# Fitting a minibinder to a bacterial DUF1877 protein

The surface that the binder covers on its target, a bacterial DUF1877 domain-containing protein, is built mostly from loops, with some helix and strand. It offers methionines, tryptophans, a tyrosine and other nonpolar groups, interspersed with charged residues, most of them acidic.

Target sequence: MEMLCTLRSATEAQRVALLQAPEQLEDFVDDDEDFGDPKGSAFLELDIGEAWHGLQYLLTGTPWEGSPPLDFLVRGGEDVGDIPSEEGTARVFTPAQVQALATALQQVTQKTLRARYDASVMQAQDIYPGTWDEPESEVDLLEELLSYFEELQKFMAAVAKRREALLVHIG

Starting binder sequence: SKFLRLFMDIFFFIFVQGKELIEEYKDIKDLDIKREIIYDKLLKKGKDFLDEKAKELNLTEKEYDKFLKIVKRLVEDLVNGL

Computed backbone of the complex, before any changes:
């Protein structure tokens, strides 16, 4: 049983449609090509798997708090639907919020993230998936997070360049 | 969002309690019987945990009902993965 994070670009029309009809989230996440907007069929997507909570901690220094825009993996934007479904949670961010987020991510250095990484602290803070201080056979957890962070920077810059909205789904 | 945090609190609670129940009943060989016992006990533990959190967070009746469905789904998923 895993809680996985997927980030996906959305046109402004798609963002509005999801907020107005949250039950359509499943169709959108299942790669419905046009989802009410012909331009939406050319979406960008980034799967960061279970890394979302570790990245939240590295970006903000806390498991659940922080300041916008860097707390976006767990906070901010608008909820799609009033309450989480069995499919997890989803939030959407406007194109303007994406612009600010892309800028903020570009200002974060890997040096800062490396300095915050601490397996014992992250385990004690209950950072998902809770395996931070367990022996790993062949996986360097910090380097994995930094690789996802690099992908996240590139992804967000690309979405910002398209002047599009963002969907963050954890489920 | 308070809902993502609550979801994860429930998820971790059920996961930890589920592992403890699996160990407690490891000697039951009939898988159907084991699943039924663990389901009943884990659901009760999950409901009790949700009741406590519902008080702390002042959940509405609609919010509570939705999270109760999530508790049942998480318990079912754990039990079906035995």
């Amino acid at each position: 049983m895993e809680m996985l994070c997927t980030l996906r670009s959305a046109t402004e029309a798609q963002r509005v449609a999801l907020l107005q009809a949250p039950e359509q989230l499943e169709d959108f996440v299942d790669d419905d090509e046009d989802f009410g907007d012909p331009k939406g069929s050319a979406f960008l997507e980034l799967d960061i798997g279970e890394a979302w909570h570790g990245l939240q901690y590295l970006l903000t220094g806390t498991p659940w708090e922080g300041s916008p825009p860097l707390d976006f993996l767990v906070r901010g934007g608008e909820d799609v639907g009033d309450i989480p479904s069995e499919e997890g949670t989803a939030r959407v961010f406007t194109p303007a919020q994406v612009q600010a987020l892309a800028t903020a991510l570009q200002q974060v250095t890997q040096k800062t993230l490396r300095a915050r990484y601490d397996a014992s602290v992250m385990q004690a803070q209950d950072i998902y998936p809770g395996t931070w201080d367990e022996p790993e056979s062949e996986v360097d957890l910090l380097e994995e997070l930094l690789s996802y962070f690099e992908e996240l920077q590139k992804f967000m810059a690309a979405v910002a360049k398209r002047r599009e909205a963002l969907l963050v789904h954890i489920g | 969002s308070k809902f993502l945090r609550l979801f994860m609190d429930i998820f971790f609670f059920i996961f930890v309690q589920g592992k403890e129940l699996i160990e407690e009943y490891k000697d039951i060989k009939d898988l159907d019987i084991k699943r039924e016992i663990i389901y009943d006990k884990l659901l009760k533990k999950g409901k009790d945990f949700l009741d406590e959190k519902a008080k702390e967070l002042n959940l509405t009746e609609k919010e509570y009902d939705k999270f109760l469905k999530i508790v049942k789904r998480l318990v079912e998923d754990l039990v079906n993965g035995l």

The 82-residue minibinder meets this surface with helices 1 and 3. Each round makes one or more substitutions in the current lead, the best binder so far, and is judged against it. All structures and binding effects here are computed, so experiments might tell a different story.

## Round 1: p.Met8Phe

Binder Met8, in helix 1, lies against target Met3, Trp52, Trp64 and Tyr128. What happens when an aromatic ring replaces its flexible chain?

Prediction: The variant ranks higher and becomes the current lead. Phe8 keeps target Trp52 and Trp64 and trades Met3 and Tyr128 for Ile170. A broad, rigid ring probably suits the tryptophans. Elsewhere, binder Phe7 gains target Pro84 and Thr89, while binder Lys62 loses its salt bridge to target Asp82.

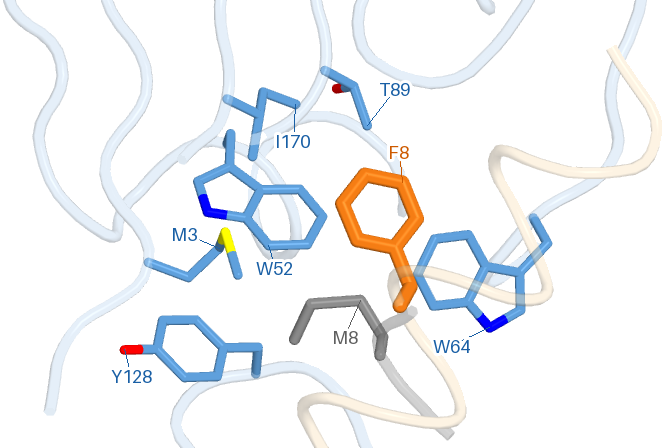
The p.Met8Phe site, with the old side chain gray, the new one orange, and target residues including Trp52, Trp64 and Ile170 blue. The close-ups each come from a single predicted structure, whose polar contacts are dashed; the discussion ignores those that don't recur across predictions.

## Round 2: p.Leu74Phe

In helix 3, binder Leu74 touches target Met1. How does a larger hydrophobic residue fare?

Prediction: Predicted affinity rises, and Phe74 is carried forward. The ring reaches target Met3 as well as Met1. Methionines pack well against aromatic faces, which may account for the gain in this lead.

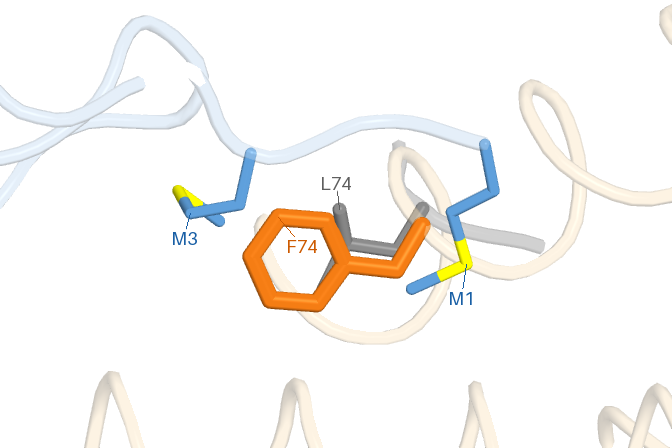
The p.Leu74Phe site with target Met1 and Met3.

## Round 3: p.Ile70Phe

Binder Ile70, also in helix 3, rests on the target loop at Pro84, Ser85 and Glu86. What does phenylalanine do here?

Prediction: The design ranks far lower, so Ile70 stays. Phe70 retains target Pro84 and Ser85 but loses Glu86. Binder Arg73 loses its salt bridge to target Glu87, and binder Phe74 leaves target Met3, suggesting that the ring disturbs how helix 3 sits.

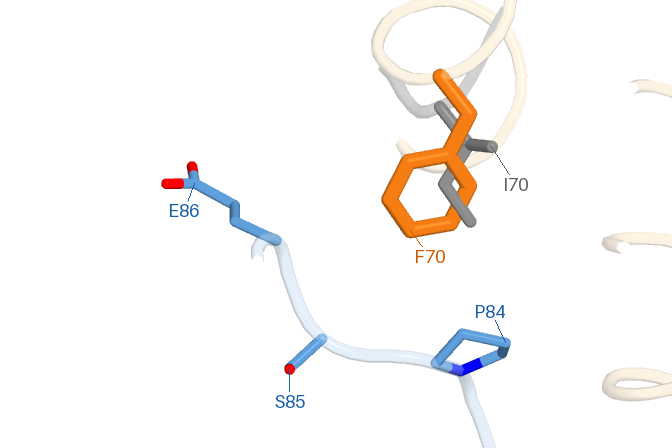
The p.Ile70Phe site with target Pro84, Ser85 and Glu86.

## Round 4: p.Phe3Tyr

Early in helix 1, binder Phe3 contacts target Ile83. Does adding a hydroxyl matter?

Prediction: The ranking hardly moves, and the current lead keeps Phe3. Tyr3 touches target Asp82 as well as Ile83, so there appears to be room for the hydroxyl but little reward for it.

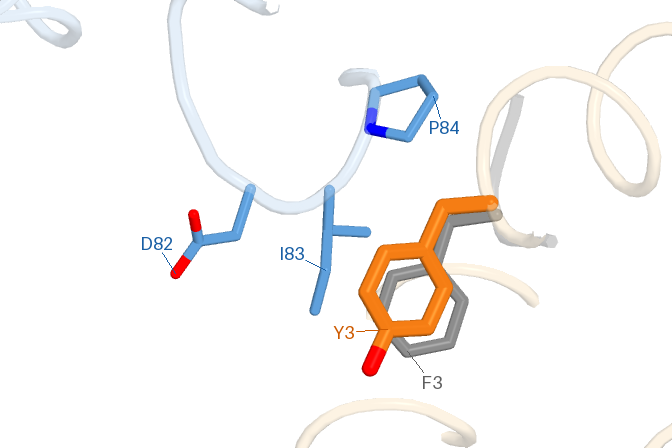
The p.Phe3Tyr site with target Asp82, Ile83 and Pro84.

## Round 5: p.Phe11Asp

Binder Phe11, in helix 1, sits among target Met1, Glu2, Met3 and Tyr128. What is the effect of a short acidic side chain?

Prediction: The predicted effect is strongly negative, and Phe11 stays. The variant cannot be placed reliably on the target, so its contacts are unknown. Aspartate plausibly removes nonpolar packing while putting a charge where shedding water is costly.

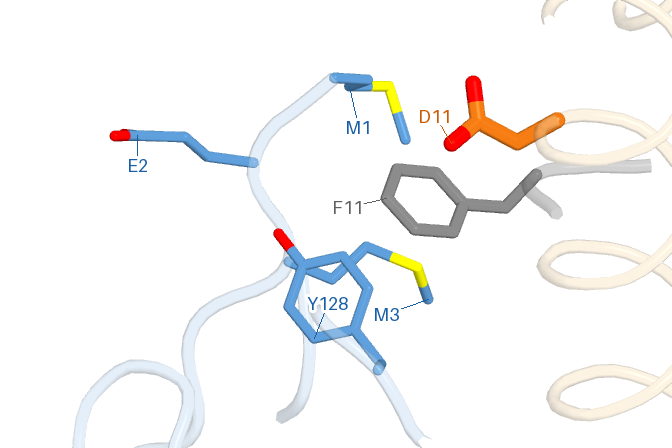
The p.Phe11Asp site with target Met1, Glu2, Met3 and Tyr128.

## Round 6: p.Phe8Leu/p.Leu78Ile

Binder Phe8 meets target Trp52, Trp64 and Ile170, while binder Leu78, in helix 3, touches target Met1. How do these substitutions, both still hydrophobic, fare together?

Prediction: The pair is predicted to bind far worse and is dropped. Leu8 contacts target Met3 and Trp64 but misses Trp52 and Ile170, whereas Ile78 still touches target Met1. Loss of the ring is a plausible cause, although neither substitution is tested alone.

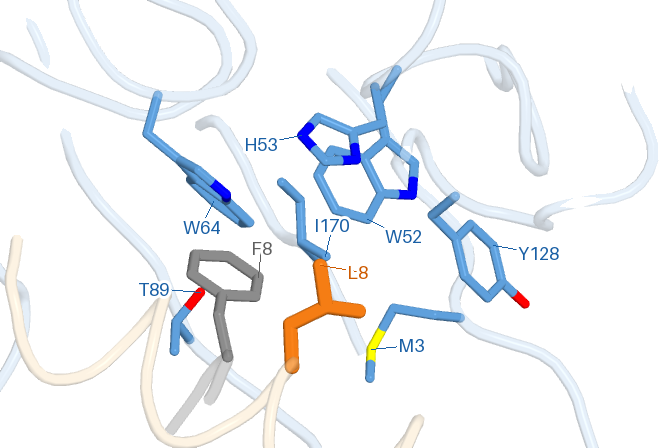
The p.Phe8Leu site with target Met3, Trp52, Trp64 and Ile170.

## Round 7: p.Arg5Asp/p.Phe12Trp

In helix 1, binder Arg5 leans on target Trp64, and binder Phe12 on target His53, Trp64 and Tyr128. What follows from reversing one residue's charge and enlarging the other's ring?

Prediction: Predicted affinity rises sharply, and both substitutions enter the current lead. Asp5 forms a salt bridge with target Arg75. Trp12 lies against target Pro63, Trp64 and Asp126 and hydrogen-bonds to the Asp126 backbone, which a phenylalanine side chain, lacking the indole NH, cannot do. Binder Phe8 also gains target Val74, and binder Phe11 gains target Trp52. Charge pairing and the larger ring may both help, but their contributions cannot be separated.

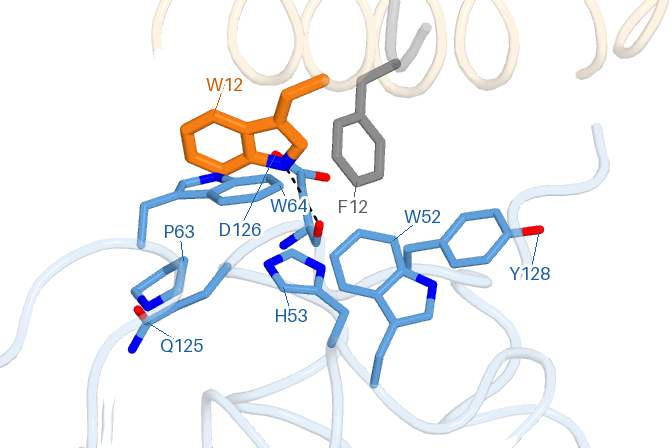
The p.Phe12Trp site with target His53, Pro63, Trp64, Asp126 and Tyr128.

## Round 8: p.Phe11Asp/p.Glu63Trp

Binder Phe11 now contacts target Met1, Met3, Trp52 and Tyr128, and binder Glu63, in helix 3, touches target Ile83. What if helix 1 gives up a ring while helix 3 acquires one?

Prediction: This variant ranks far lower, and neither substitution is kept. The binder adopts a different pose, with Asp11 close to the like charge of target Asp126. Trp63 meets target Met3, Pro84, Gly88 and Gly171 and hydrogen-bonds to the Ser85 backbone. Round 5 suggests that Asp11 could explain the fall by itself, leaving the effect of Trp63 unknown.

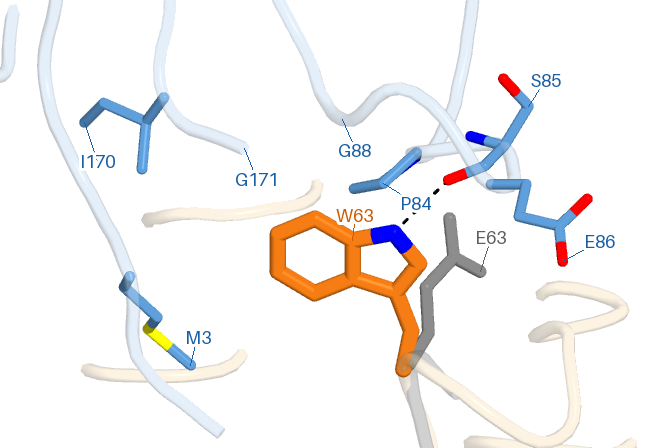
The p.Glu63Trp site with target Met3, Pro84, Ser85, Gly88 and Gly171, the old binder overlaid on the new pose.

## Round 9: p.Phe7Ile

Binder Phe7, in helix 1, spans target Met3, Pro84, Gly88 and Thr89. How does a smaller, branched side chain compare?

Prediction: Predicted affinity falls steeply, so Phe7 remains. Ile7 reaches only target Pro84, and the binder shifts, losing the hydrogen bond from its Ser1 to target Asp79. Hydrophobicity alone seems insufficient without the ring's reach and flat shape.

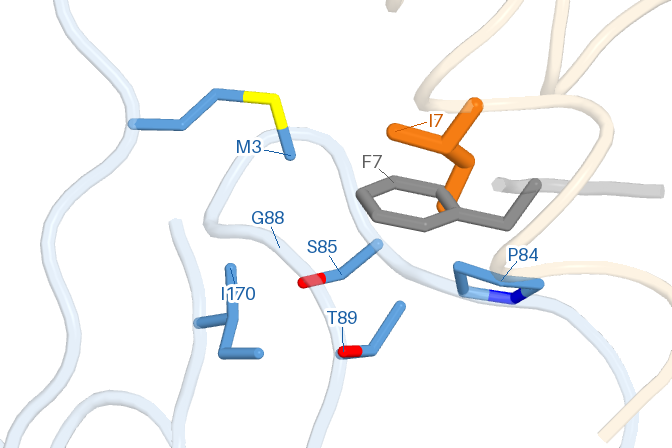
The p.Phe7Ile site with target Met3, Pro84, Gly88 and Thr89.

## Round 10: p.Phe7Glu

What if binder Phe7, set against target Met3, Pro84, Gly88 and Thr89, becomes a flexible, charged glutamate?

Prediction: The design is predicted to bind much worse, and the current lead stands. Glu7 only grazes target Pro84 and Thr89. As with isoleucine, the ring's packing is largely lost, and a carboxylate is probably ill suited to this mostly nonpolar spot.

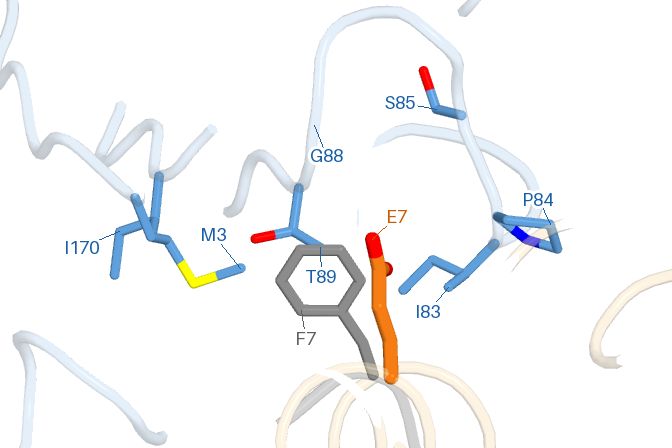
The p.Phe7Glu site with target Met3, Pro84, Gly88 and Thr89.

## Round 11: p.Phe11Met

Binder Phe11 nestles among target Met1, Met3, Trp52 and Tyr128. What is the effect of methionine, which is also nonpolar but more flexible?

Prediction: The variant ranks much lower and is set aside. Met11 keeps target Met3, Trp52 and Tyr128 but loses Met1. Binder Phe8 also parts from target Val74, and binder Trp12 from target Pro63. Together with the aspartate result, this suggests that position 11 depends on the ring's shape as well as its hydrophobicity.

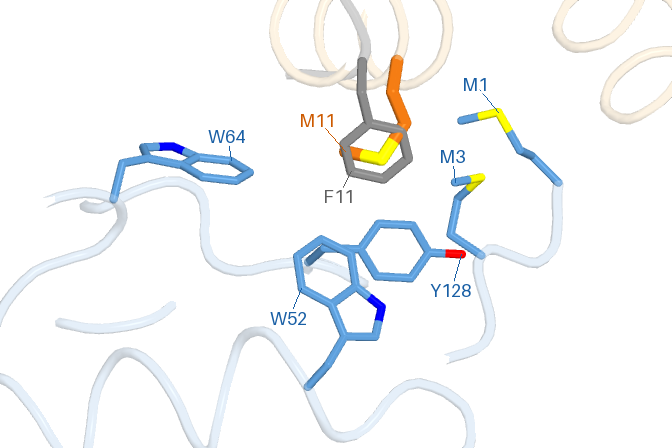
The p.Phe11Met site with target Met1, Met3, Trp52 and Tyr128.

## Round 12: p.Glu63Met

Binder Glu63 lies against target Ile83. Does an uncharged chain of similar length make a difference?

Prediction: Predicted affinity is essentially unchanged, and Glu63 is retained. Met63 touches the same target isoleucine, so the negative charge appears dispensable.

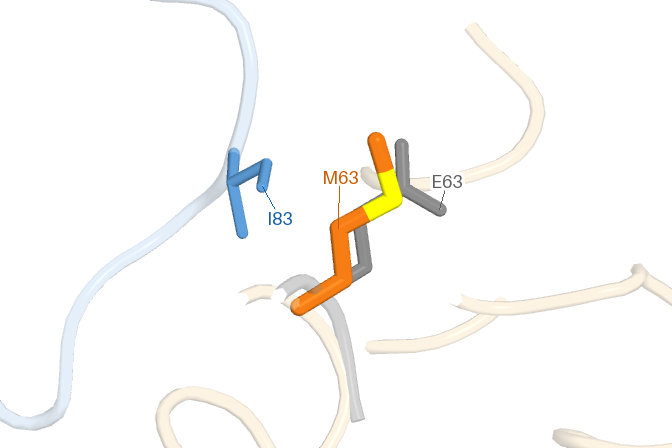
The p.Glu63Met site with target Ile83.

## Round 13: p.Phe74Gln

Binder Phe74 covers target Met1 and Met3. How does a polar amide fare in its place?

Prediction: The predicted effect is large and negative, so Phe74 stays. Gln74 makes only glancing contact with target Met3, probably because an amide is a poor partner for the methionines. Over on helix 1, binder Trp12 loses target Pro63 and Trp64, along with its hydrogen bond to the Asp126 backbone.

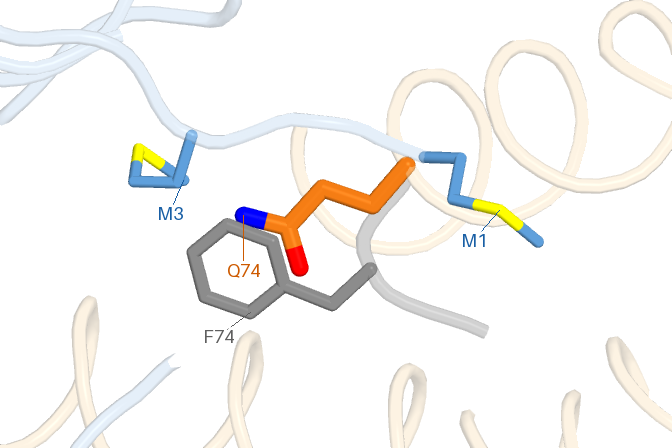
The p.Phe74Gln site with target Met1 and Met3.

## Round 14: p.Glu63Ile

Binder Glu63 has a nonpolar partner in target Ile83. What happens when it too becomes isoleucine?

Prediction: Predicted affinity falls sharply, and the substitution is discarded. Ile63 still touches target Ile83, so the local contact does not explain the result. Farther away, binder Phe8, Phe11 and Trp12 lose target Val74, Trp52 and Pro63, respectively. Since methionine is tolerated, branching next to the helix backbone may be the difficulty.

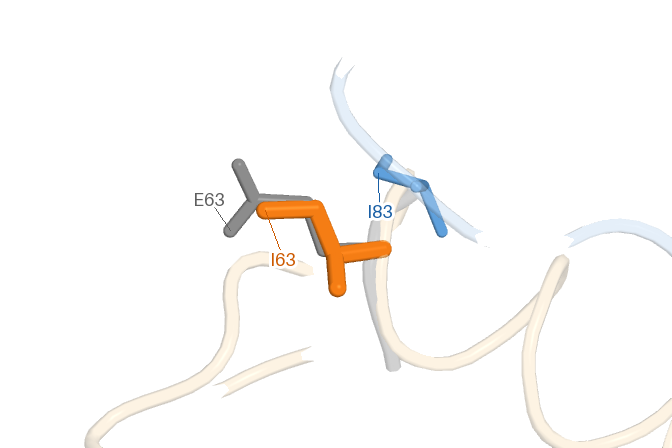
The p.Glu63Ile site with target Ile83.

## Round 15: p.Glu63Lys

Lysine would reverse the charge of binder Glu63 where it meets target Ile83. How does that design rank?

Prediction: It ranks far lower, and Glu63 remains. Lys63 keeps the contact with target Ile83, yet the same helix 1 contacts disappear as in round 14. Nearby target Asp82 might be expected to welcome a positive charge, and the contacts offer no clear cause for the fall.

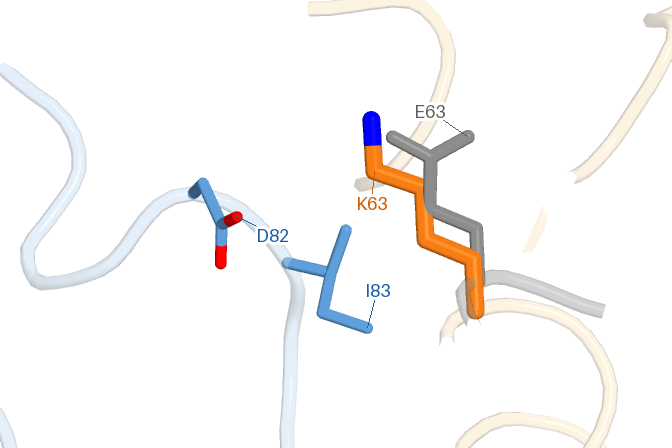
The p.Glu63Lys site with target Asp82 and Ile83.

## Round 16: p.Glu23Lys

Binder Glu23, farther along helix 1, has no consistent contact with the target. What does charge reversal do here?

Prediction: The predicted effect is about neutral, and the current lead keeps Glu23. Lys23 finds no lasting partner either, presumably because it lies outside the interface.

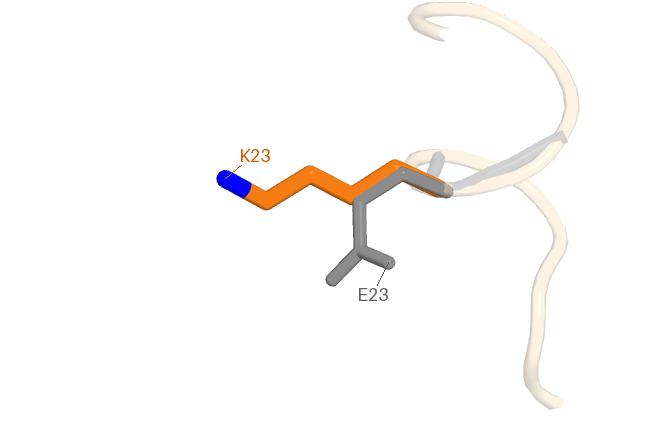
The p.Glu23Lys site, with no target residue near enough to draw.

## Round 17: p.Phe74Leu

Binder Phe74 rests on target Met1 and Met3. What happens when the starting leucine returns?

Prediction: The variant ranks about level with the current lead, which keeps Phe74. Leu74 merely brushes the target methionines, and binder Asp77 loses target Met1, so the contacts do not explain the tie. The advantage seen in round 2 may matter less once the round 7 substitutions are present.

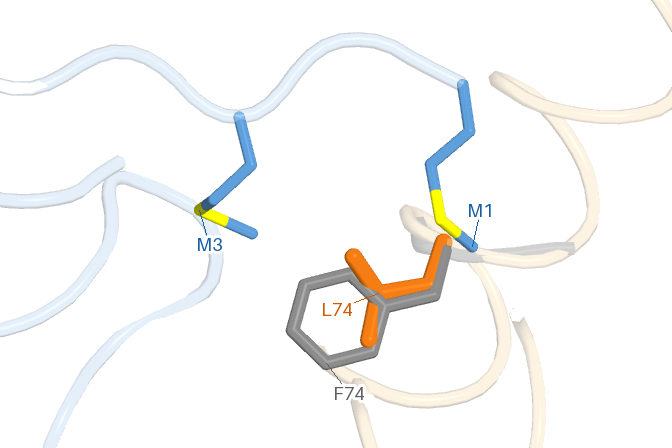
The p.Phe74Leu site with target Met1 and Met3.

## The resulting design

The best design overall is the lead from round 7. It carries p.Arg5Asp/p.Met8Phe/p.Phe12Trp/p.Leu74Phe, ranks far higher than the start, and has a confidently predicted interface.

Final binder sequence: SKFLDLFFDIFWFIFVQGKELIEEYKDIKDLDIKREIIYDKLLKKGKDFLDEKAKELNLTEKEYDKFLKIVKRFVEDLVNGL

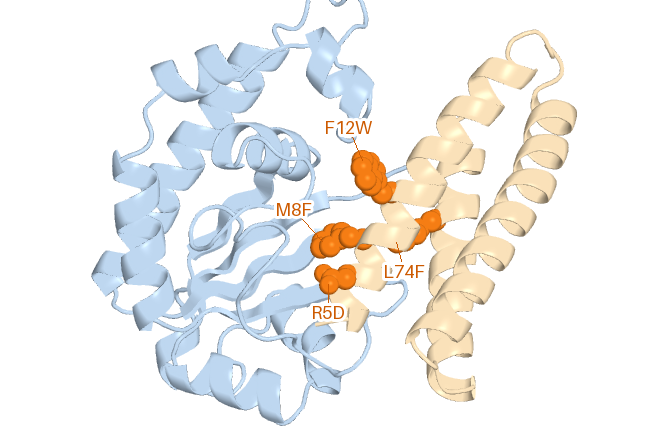
The whole final complex, with the target pale blue, the binder pale orange, and side chains that differ from the start as orange spheres.

## What this target wants from a binder

The predictions favor an aromatic face on binder helix 1. Phe7 fits against target Met3, Pro84, Gly88 and Thr89; Phe8 against target Trp52, Trp64, Val74 and Ile170; and Phe11 against target Met1, Met3, Trp52 and Tyr128. Binder Asp5 and Trp12 are favored as a pair, supplying a salt bridge to target Arg75 and a hydrogen bond to the backbone of target Asp126.

On binder helix 3, the predictions favor isoleucine at position 70, against target Pro84 and Ser85, and a hydrophobic residue at 74, facing target Met1 and Met3. Phenylalanine and leucine serve about equally there in the best design. Binder position 63 accepts glutamate or methionine, while Tyr3 and Lys23 make little difference.

The binder substitutions to avoid, by these predictions, are acidic or non-aromatic residues at 7 and 11, a bulky ring at 70, a polar amide at 74, isoleucine or lysine at 63, and probably any loss of the ring at 8.